The target is an XRE family transcriptional regulator from Zooshikellaceae.

Target sequence: MSELWERIRAARASASLTQEEMAEKLGVARPTIGVWETPDPSKRSKPREKMLRRIAEVTGAPYKWLVSDNSEIDPEFILQNPDLQSKNLEHRLKTQRQSNRKDLERALLELHTMVIEDTISYDDAEVIIALVSAIKGRVHKQ

Starting nanobody, numbered sequentially like the target: DVQLQESGGGLVQAGGSLRLSCAASGSLLSMNAMGWWRQAPGKEREFVARINNNGDTFLADSVKGRFTISIDSAENTLALQMNRLKPEDTAVYYCFANGLSQYWGQGTQVTVSS

Predicted structure:
Amino acid sequence: MSELWERIRAARASASLTQEEMAEKLGVARPTIGVWETPDPSKRSKPREKMLRRIAEVTGAPYKWLVSDNSEIDPEFILQNPDLQSKNLEHRLKTQRQSNRKDLERALLELHTMVIEDTISYDDAEVIIALVSAIKGRVHKQ
Amino acid sequence: DVQLQESGGGLVQAGGSLRLSCAASGSLLSMNAMGWWRQAPGKEREFVARINNNGDTFLADSVKGRFTISIDSAENTLALQMNRLKPEDTAVYYCFANGLSQYWGQGTQVTVSS
Repeated sequence: MSELWERIRAARASASLTQEEMAEKLGVARPTIGVWETPDPSKRSKPREKMLRRIAEVTGAPYKWLVSDNSEIDPEFILQNPDLQSKNLEHRLKTQRQSNRKDLERALLELHTMVIEDTISYDDAEVIIALVSAIKGRVHKQ
Repeated sequence: DVQLQESGGGLVQAGGSLRLSCAASGSLLSMNAMGWWRQAPGKEREFVARINNNGDTFLADSVKGRFTISIDSAENTLALQMNRLKPEDTAVYYCFANGLSQYWGQGTQVTVSS
């Protein structure tokens, strides 16, 4: 579930608007947008109904979604914006990189164990040494 | 309530073009935004394009340069011009509109053959 300040920010982001651009379209000062969108409840204020209608209009959001207390509908699903999809992709790629790193670390520990236990073949050892050499060469060229 | 009805779907060869239309029972000028989603068999629904009331448009990266979204206010219809179609564009295309609530059409099938 989301709060109004989160929905205002999501609606603005869905239209690819900065706070300054949204303030211009609404005819308010930029700090007014900041006060509407701050997560700090001691500094936050709520726009009045007429302004919430204008926010929905300039951002393209459905009005009832914007003003519903604790909306159950995911803002990304309702608003859908390619920029939001790109940010989700970046998050997925970061998670995949972290998973690949953990898998690599485990494989390196197993290789080290095989070397200590003398269970790796000469042929496999030569391939691994050559691979490490090739990788080092590419890293220096970056 | 706003009722939306898609039309213009069909079968087309790769590289071809189709134009989808979405008719609305209420004025499109009263909507905050309108657009298109699609769903291919066995896949999640995917955003295609949106046009906001002020005329700003947003397209998915997969269709940029090939698809154009527009409103015909005289006909009270939303249009999606689809050019250089690929087999990957095969899907049911759904119209949506954001006004008081979010409204959806029933969908129209687009099939792109190799």

Every structure here, and every gain, loss or tie, was estimated by computation rather than measured.

The first mutant combined the nanobody changes N54Y, L59N and S101R. N54 had grazed target K25, S101 had brushed target P62 and K64, and L59 had no stable partner. It ranked far lower than the starting design, which served as the reference. No reliable pose emerged. An arginine near target K64 may have been repelled, but the other changes could also have been responsible.

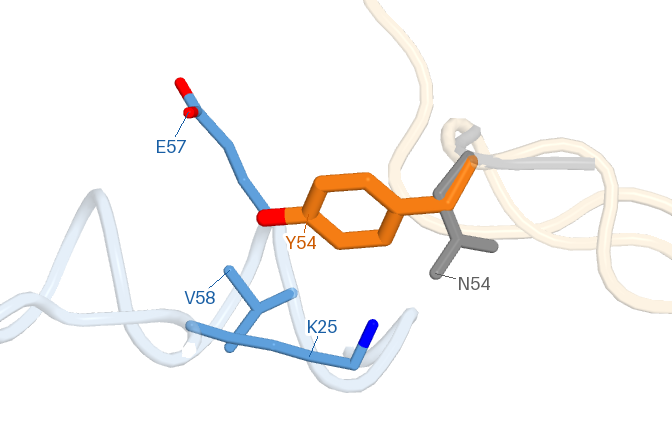
N54Y near target K25, E57 and V58, with the old side chain gray, the new one orange and target residues blue. Throughout, dashed lines are the polar contacts of just the one model drawn; only those that persist from model to model count as bonds in the text.

Next came L59M, N98D and G99L. L59 lay off the interface, whereas in CDR3, N98 hydrogen-bonded to the backbone of target G60 and rested on P62, and G99 paired backbone to backbone with target Y63. The mutant ranked far lower and could not be placed with confidence. Such close backbone pairing may have favored glycine's flexibility and small size, while aspartate lacks asparagine's side-chain hydrogen-bond donor.

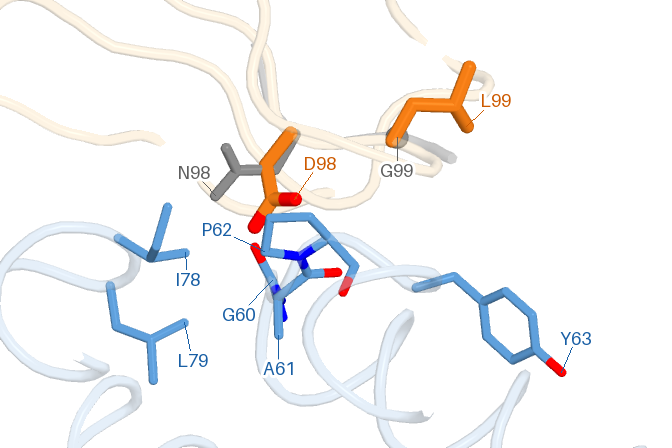
N98D and G99L beside target G60, A61, P62 and Y63.

N52I and L100V altered a residue that skimmed target A15, V58, T59 and G60, and another that lay against target K64 and made backbone hydrogen bonds with Y63 and K64. This pair ranked far lower, with no dependable pose. Both new side chains branch close to the backbone, which may have been awkward at these sites.

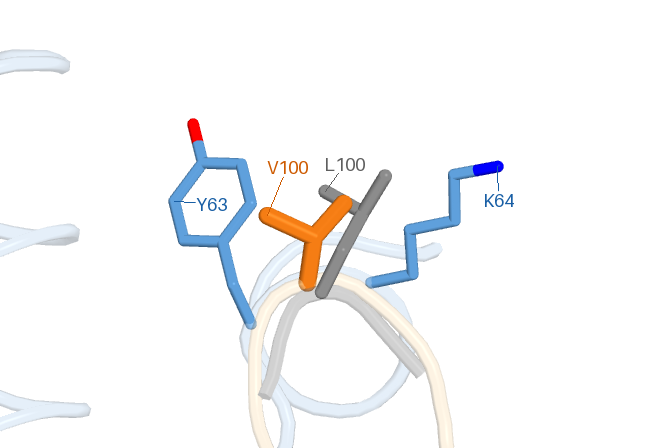
L100V next to target Y63 and K64.

N53R and T57I replaced two CDR2 residues that had no lasting contact with the target. The mutant ranked higher and became the reference. The nanobody's new R53 lay against target E57 and formed a salt bridge with it, while I57 still had no partner. The long, positive side chain reaching an acidic helix residue was the likelier source of the gain, though it was not tested alone.

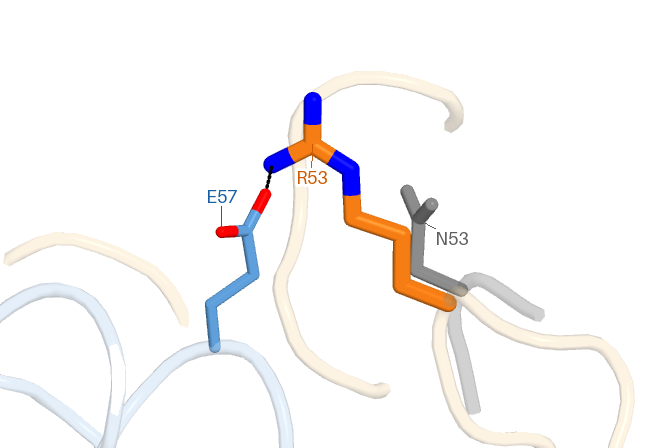
N53R with target E57.

On that background came L100M and S101D. L100 had both packed against target Y63 and K64 and bonded to their backbone, and S101 had only brushed target P62 and K64. Ranking higher, this mutant took over as the reference. M100 preserved leucine's contacts, D101 settled against target K64, and nanobody R50 gained a hydrogen bond to the backbone of target Q80. A negative charge beside lysine plausibly helped, although no salt bridge appeared there.

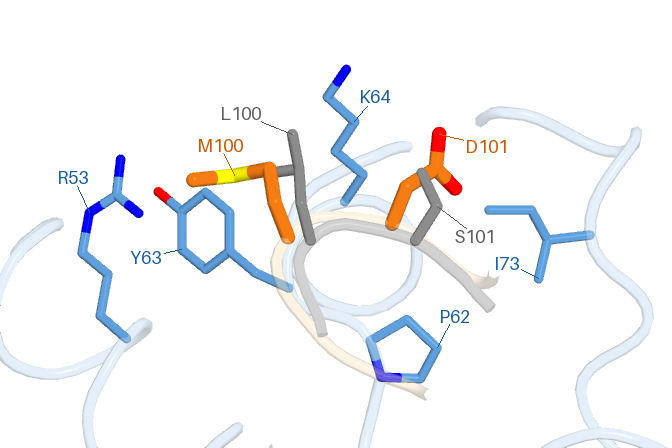
L100M and S101D among target R53, P62, Y63 and K64.

The next mutant carried F58S, N98D and G99P. F58 had leaned on target A15 and N81, while N98 and G99 held the backbone of target G60 and Y63. It ranked far lower, and its placement was uncertain. Serine gave up the aromatic surface and proline has no backbone NH to donate, so several contacts may have failed together.

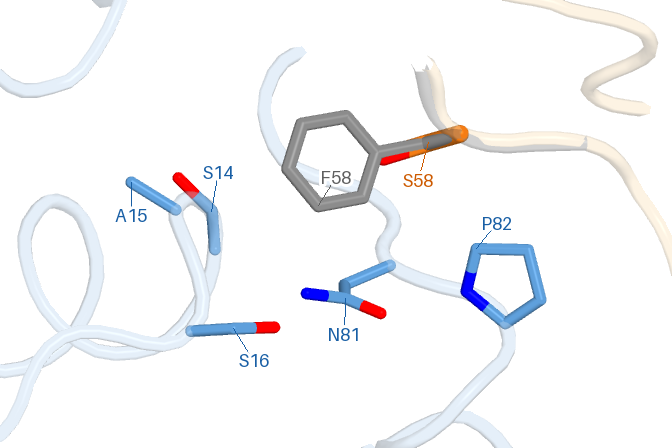
F58S near target S14, A15, S16 and N81.

R50K, N98P and G99A changed the same CDR3 pair, along with an arginine that hydrogen-bonded to the backbone of target S14 and Q80. The result ranked far lower. With no trustworthy pose, the cause remained open, but lysine offers fewer hydrogen-bonding options than arginine, and proline could not reproduce the amide of N98.

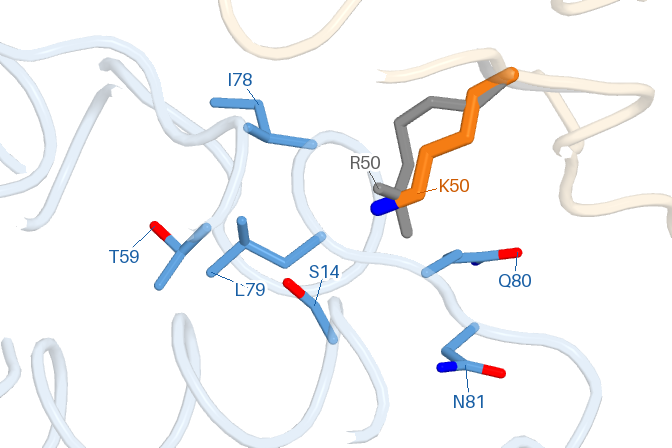
R50K near target S14, T59, L79 and Q80.

N54R, F58N and N98S followed, at positions that had grazed target K25, covered target A15 and N81, and bonded to target G60, respectively. This combination ranked far lower and yielded no convincing complex. R54 would have brought a positive charge toward target K25, and the smaller residues probably gave up packing.

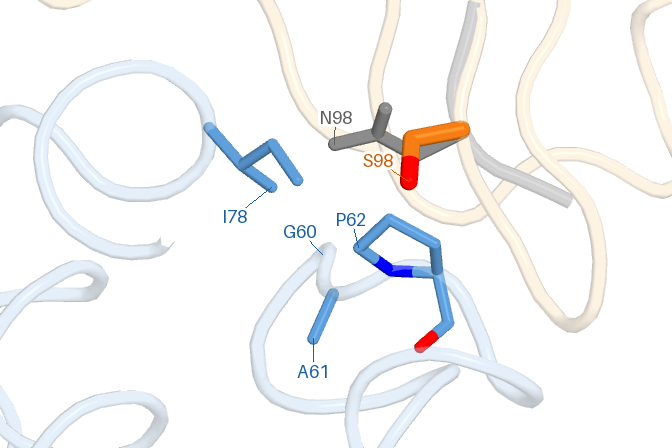
N98S beside target G60, A61, P62 and I78.

Another mutant joined N52R, F58M and G99S. In the reference, N52 hydrogen-bonded to the backbone of target T59, F58 rested on target A15 and N81, and G99 paired with target Y63. It ranked far lower, without a credible pose. Arginine may have been too large for position 52, and the loss of glycine was again a suspect.

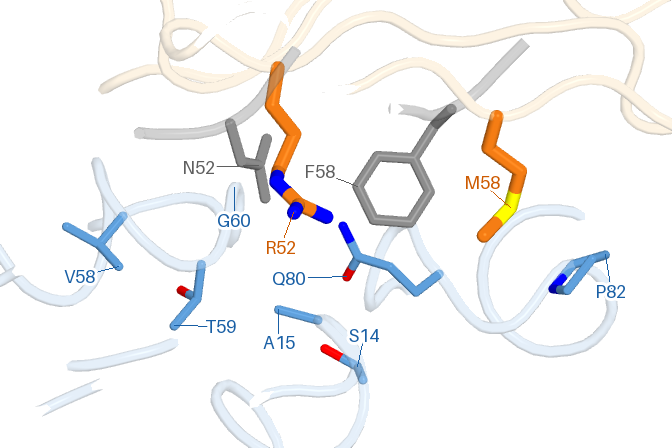
F58M and N52R near target A15, V58, T59 and G60.

L29S, N54D and M100E were tried together. L29, in CDR1, had no regular partner, N54 only skirted target K25, and M100 packed and paired with target Y63 and K64. The mutant ranked higher and was carried forward as the reference. D54 formed a salt bridge with target K25, and E100 formed one with target R53 while keeping its packing and backbone bond with K64. S29 remained off the interface. The new charge pairs probably outweighed what was lost: the contacts of position 100 with target Y63, F47 with target P82, and R50 with target Q80.

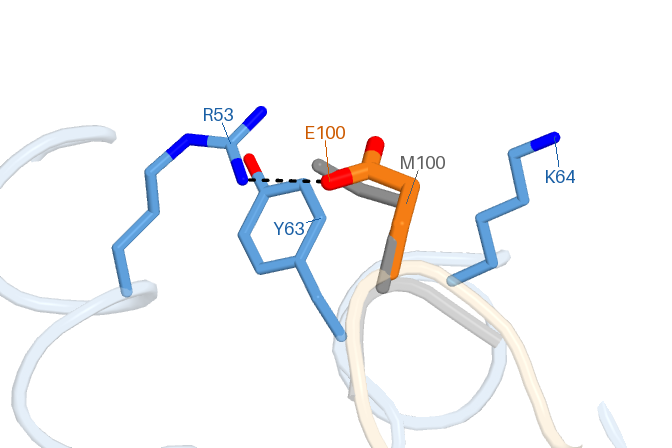
M100E with target R53, Y63 and K64.

Then came N52D, R53M and D56N in CDR2. N52 had bonded to target T59, R53 had bridged to target E57, and D56 had lightly touched target K25. The design ranked lower. D52 and M53 both lost steady contact, N56 stayed marginal, and nanobody F47 came away from target L79. Removing a hydrogen-bond donor and a positive charge likely explained the decline.

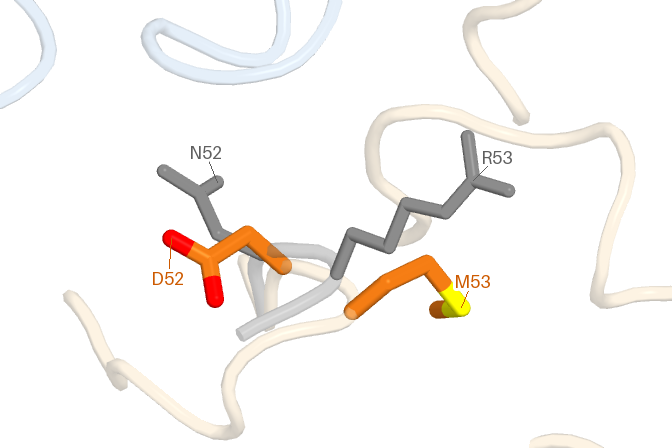
N52D and R53M, with no target residue near enough to be drawn.

G99V and E100I replaced the glycine paired with target Y63 and the glutamate that met target R53 and K64. They ranked far lower, and the pose shifted. Backbone bonds to target Y63 and K64 were still present, but the salt bridge was gone. Nanobody Q102 left target P62, while W104 met target Q85. Adjacent branched side chains may have forced the loop to sit differently.

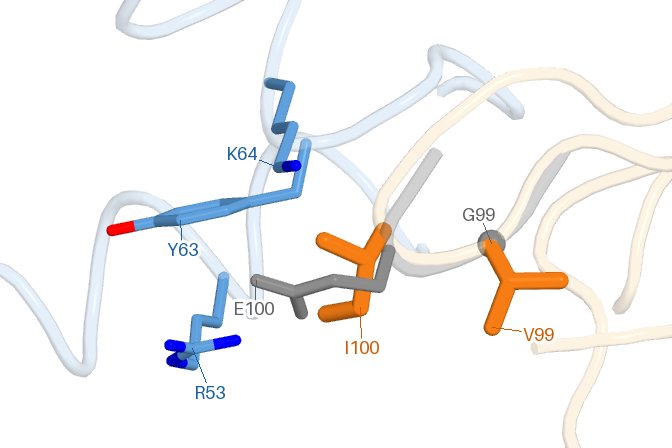
E100I and G99V near target R53, Y63 and K64.

N52F and R53D changed the nanobody residues that bonded to target T59 and bridged to target E57. The pair ranked far lower, and no pose could be trusted. Aspartate would have faced a like charge in target E57, and phenylalanine offered bulk in place of a hydrogen bond.

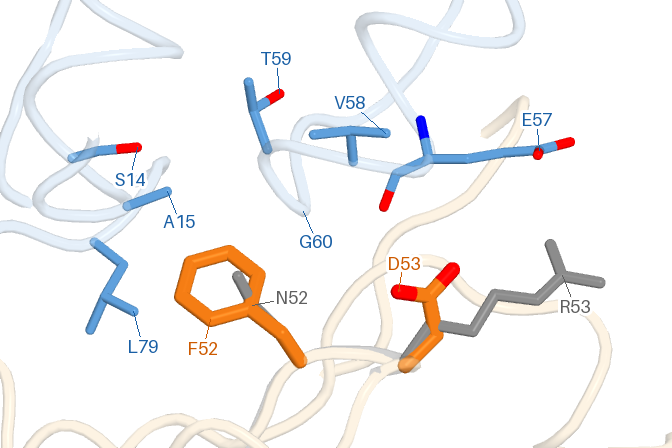
N52F and R53D near target A15, E57, V58 and T59.

R53N, D54N and E100L restored the starting residues at positions that had formed salt bridges with target E57, K25 and R53, respectively. The reversion ranked lower. N53 lost contact and N54 merely grazed target K25. L100 regained its hold on target Y63, and F47 returned to target P82, but these contacts apparently did not make up for the missing charge pairs.

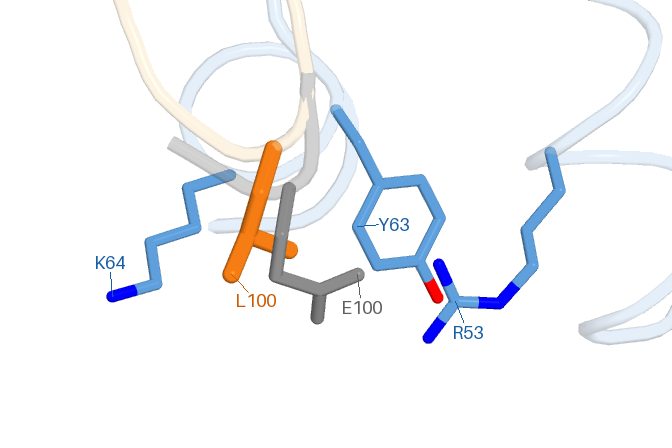
E100L beside target R53, Y63 and K64.

N52Q and N98W replaced the asparagines that hydrogen-bonded to the backbone of target T59 and G60, the latter also resting on target P62. This mutant ranked lower. Q52 kept the bond to target T59. W98 spread over target P62, F77 and Q80 but lost the bond to G60, and nanobody F47 lost target L79. The added aromatic surface seemed a poor trade for those contacts.

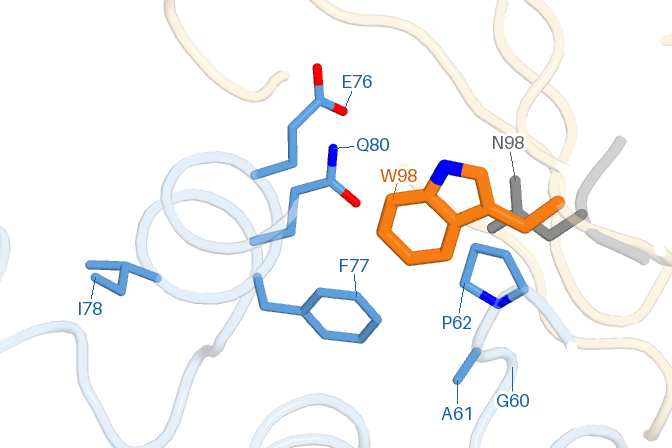
N98W among target G60, P62, F77 and Q80.

The best design overall was the reference carrying L29S, N53R, N54D, T57I, L100E and S101D. It ranked far higher than the start, with a moderately confident predicted interface.

Final sequence: DVQLQESGGGLVQAGGSLRLSCAASGSLSSMNAMGWWRQAPGKEREFVARINRDGDIFLADSVKGRFTISIDSAENTLALQMNRLKPEDTAVYYCFANGEDQYWGQGTQVTVSS

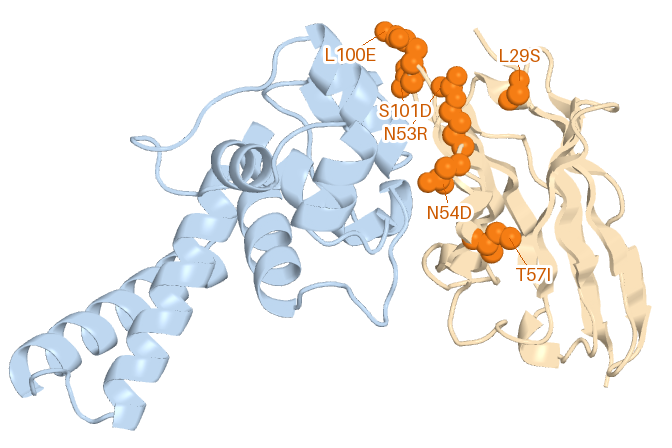
The final complex, with the target pale blue, the nanobody pale orange and side chains that differ from the start as orange spheres.

For this target, the predictions favored a binder that gripped the exposed backbone from target T59 to K64. Nanobody N52, N32 and N98 hydrogen-bonded to target T59, A61 and G60, while G99 and E100 paired backbones with target Y63 and K64. Around them, nanobody R50 bonded to target S14, and A33, W37, F47, F58 and Q102 packed against target G60, E76, L79, A15 and P62, respectively.

The predictions also favored complementary charges around this core: arginine at nanobody position 53 for target E57, aspartate at 54 for target K25, glutamate at 100 for target R53, and aspartate at 101 beside target K64. S29 and I57 came along without any visible role at the interface.

They disfavored replacing nanobody G99, N98, N52, F58 or R50, putting valine or isoleucine at position 100, and placing like charges opposite target K25, E57 or K64. Every mutant contained several changes, so these preferences remained inferences from combinations.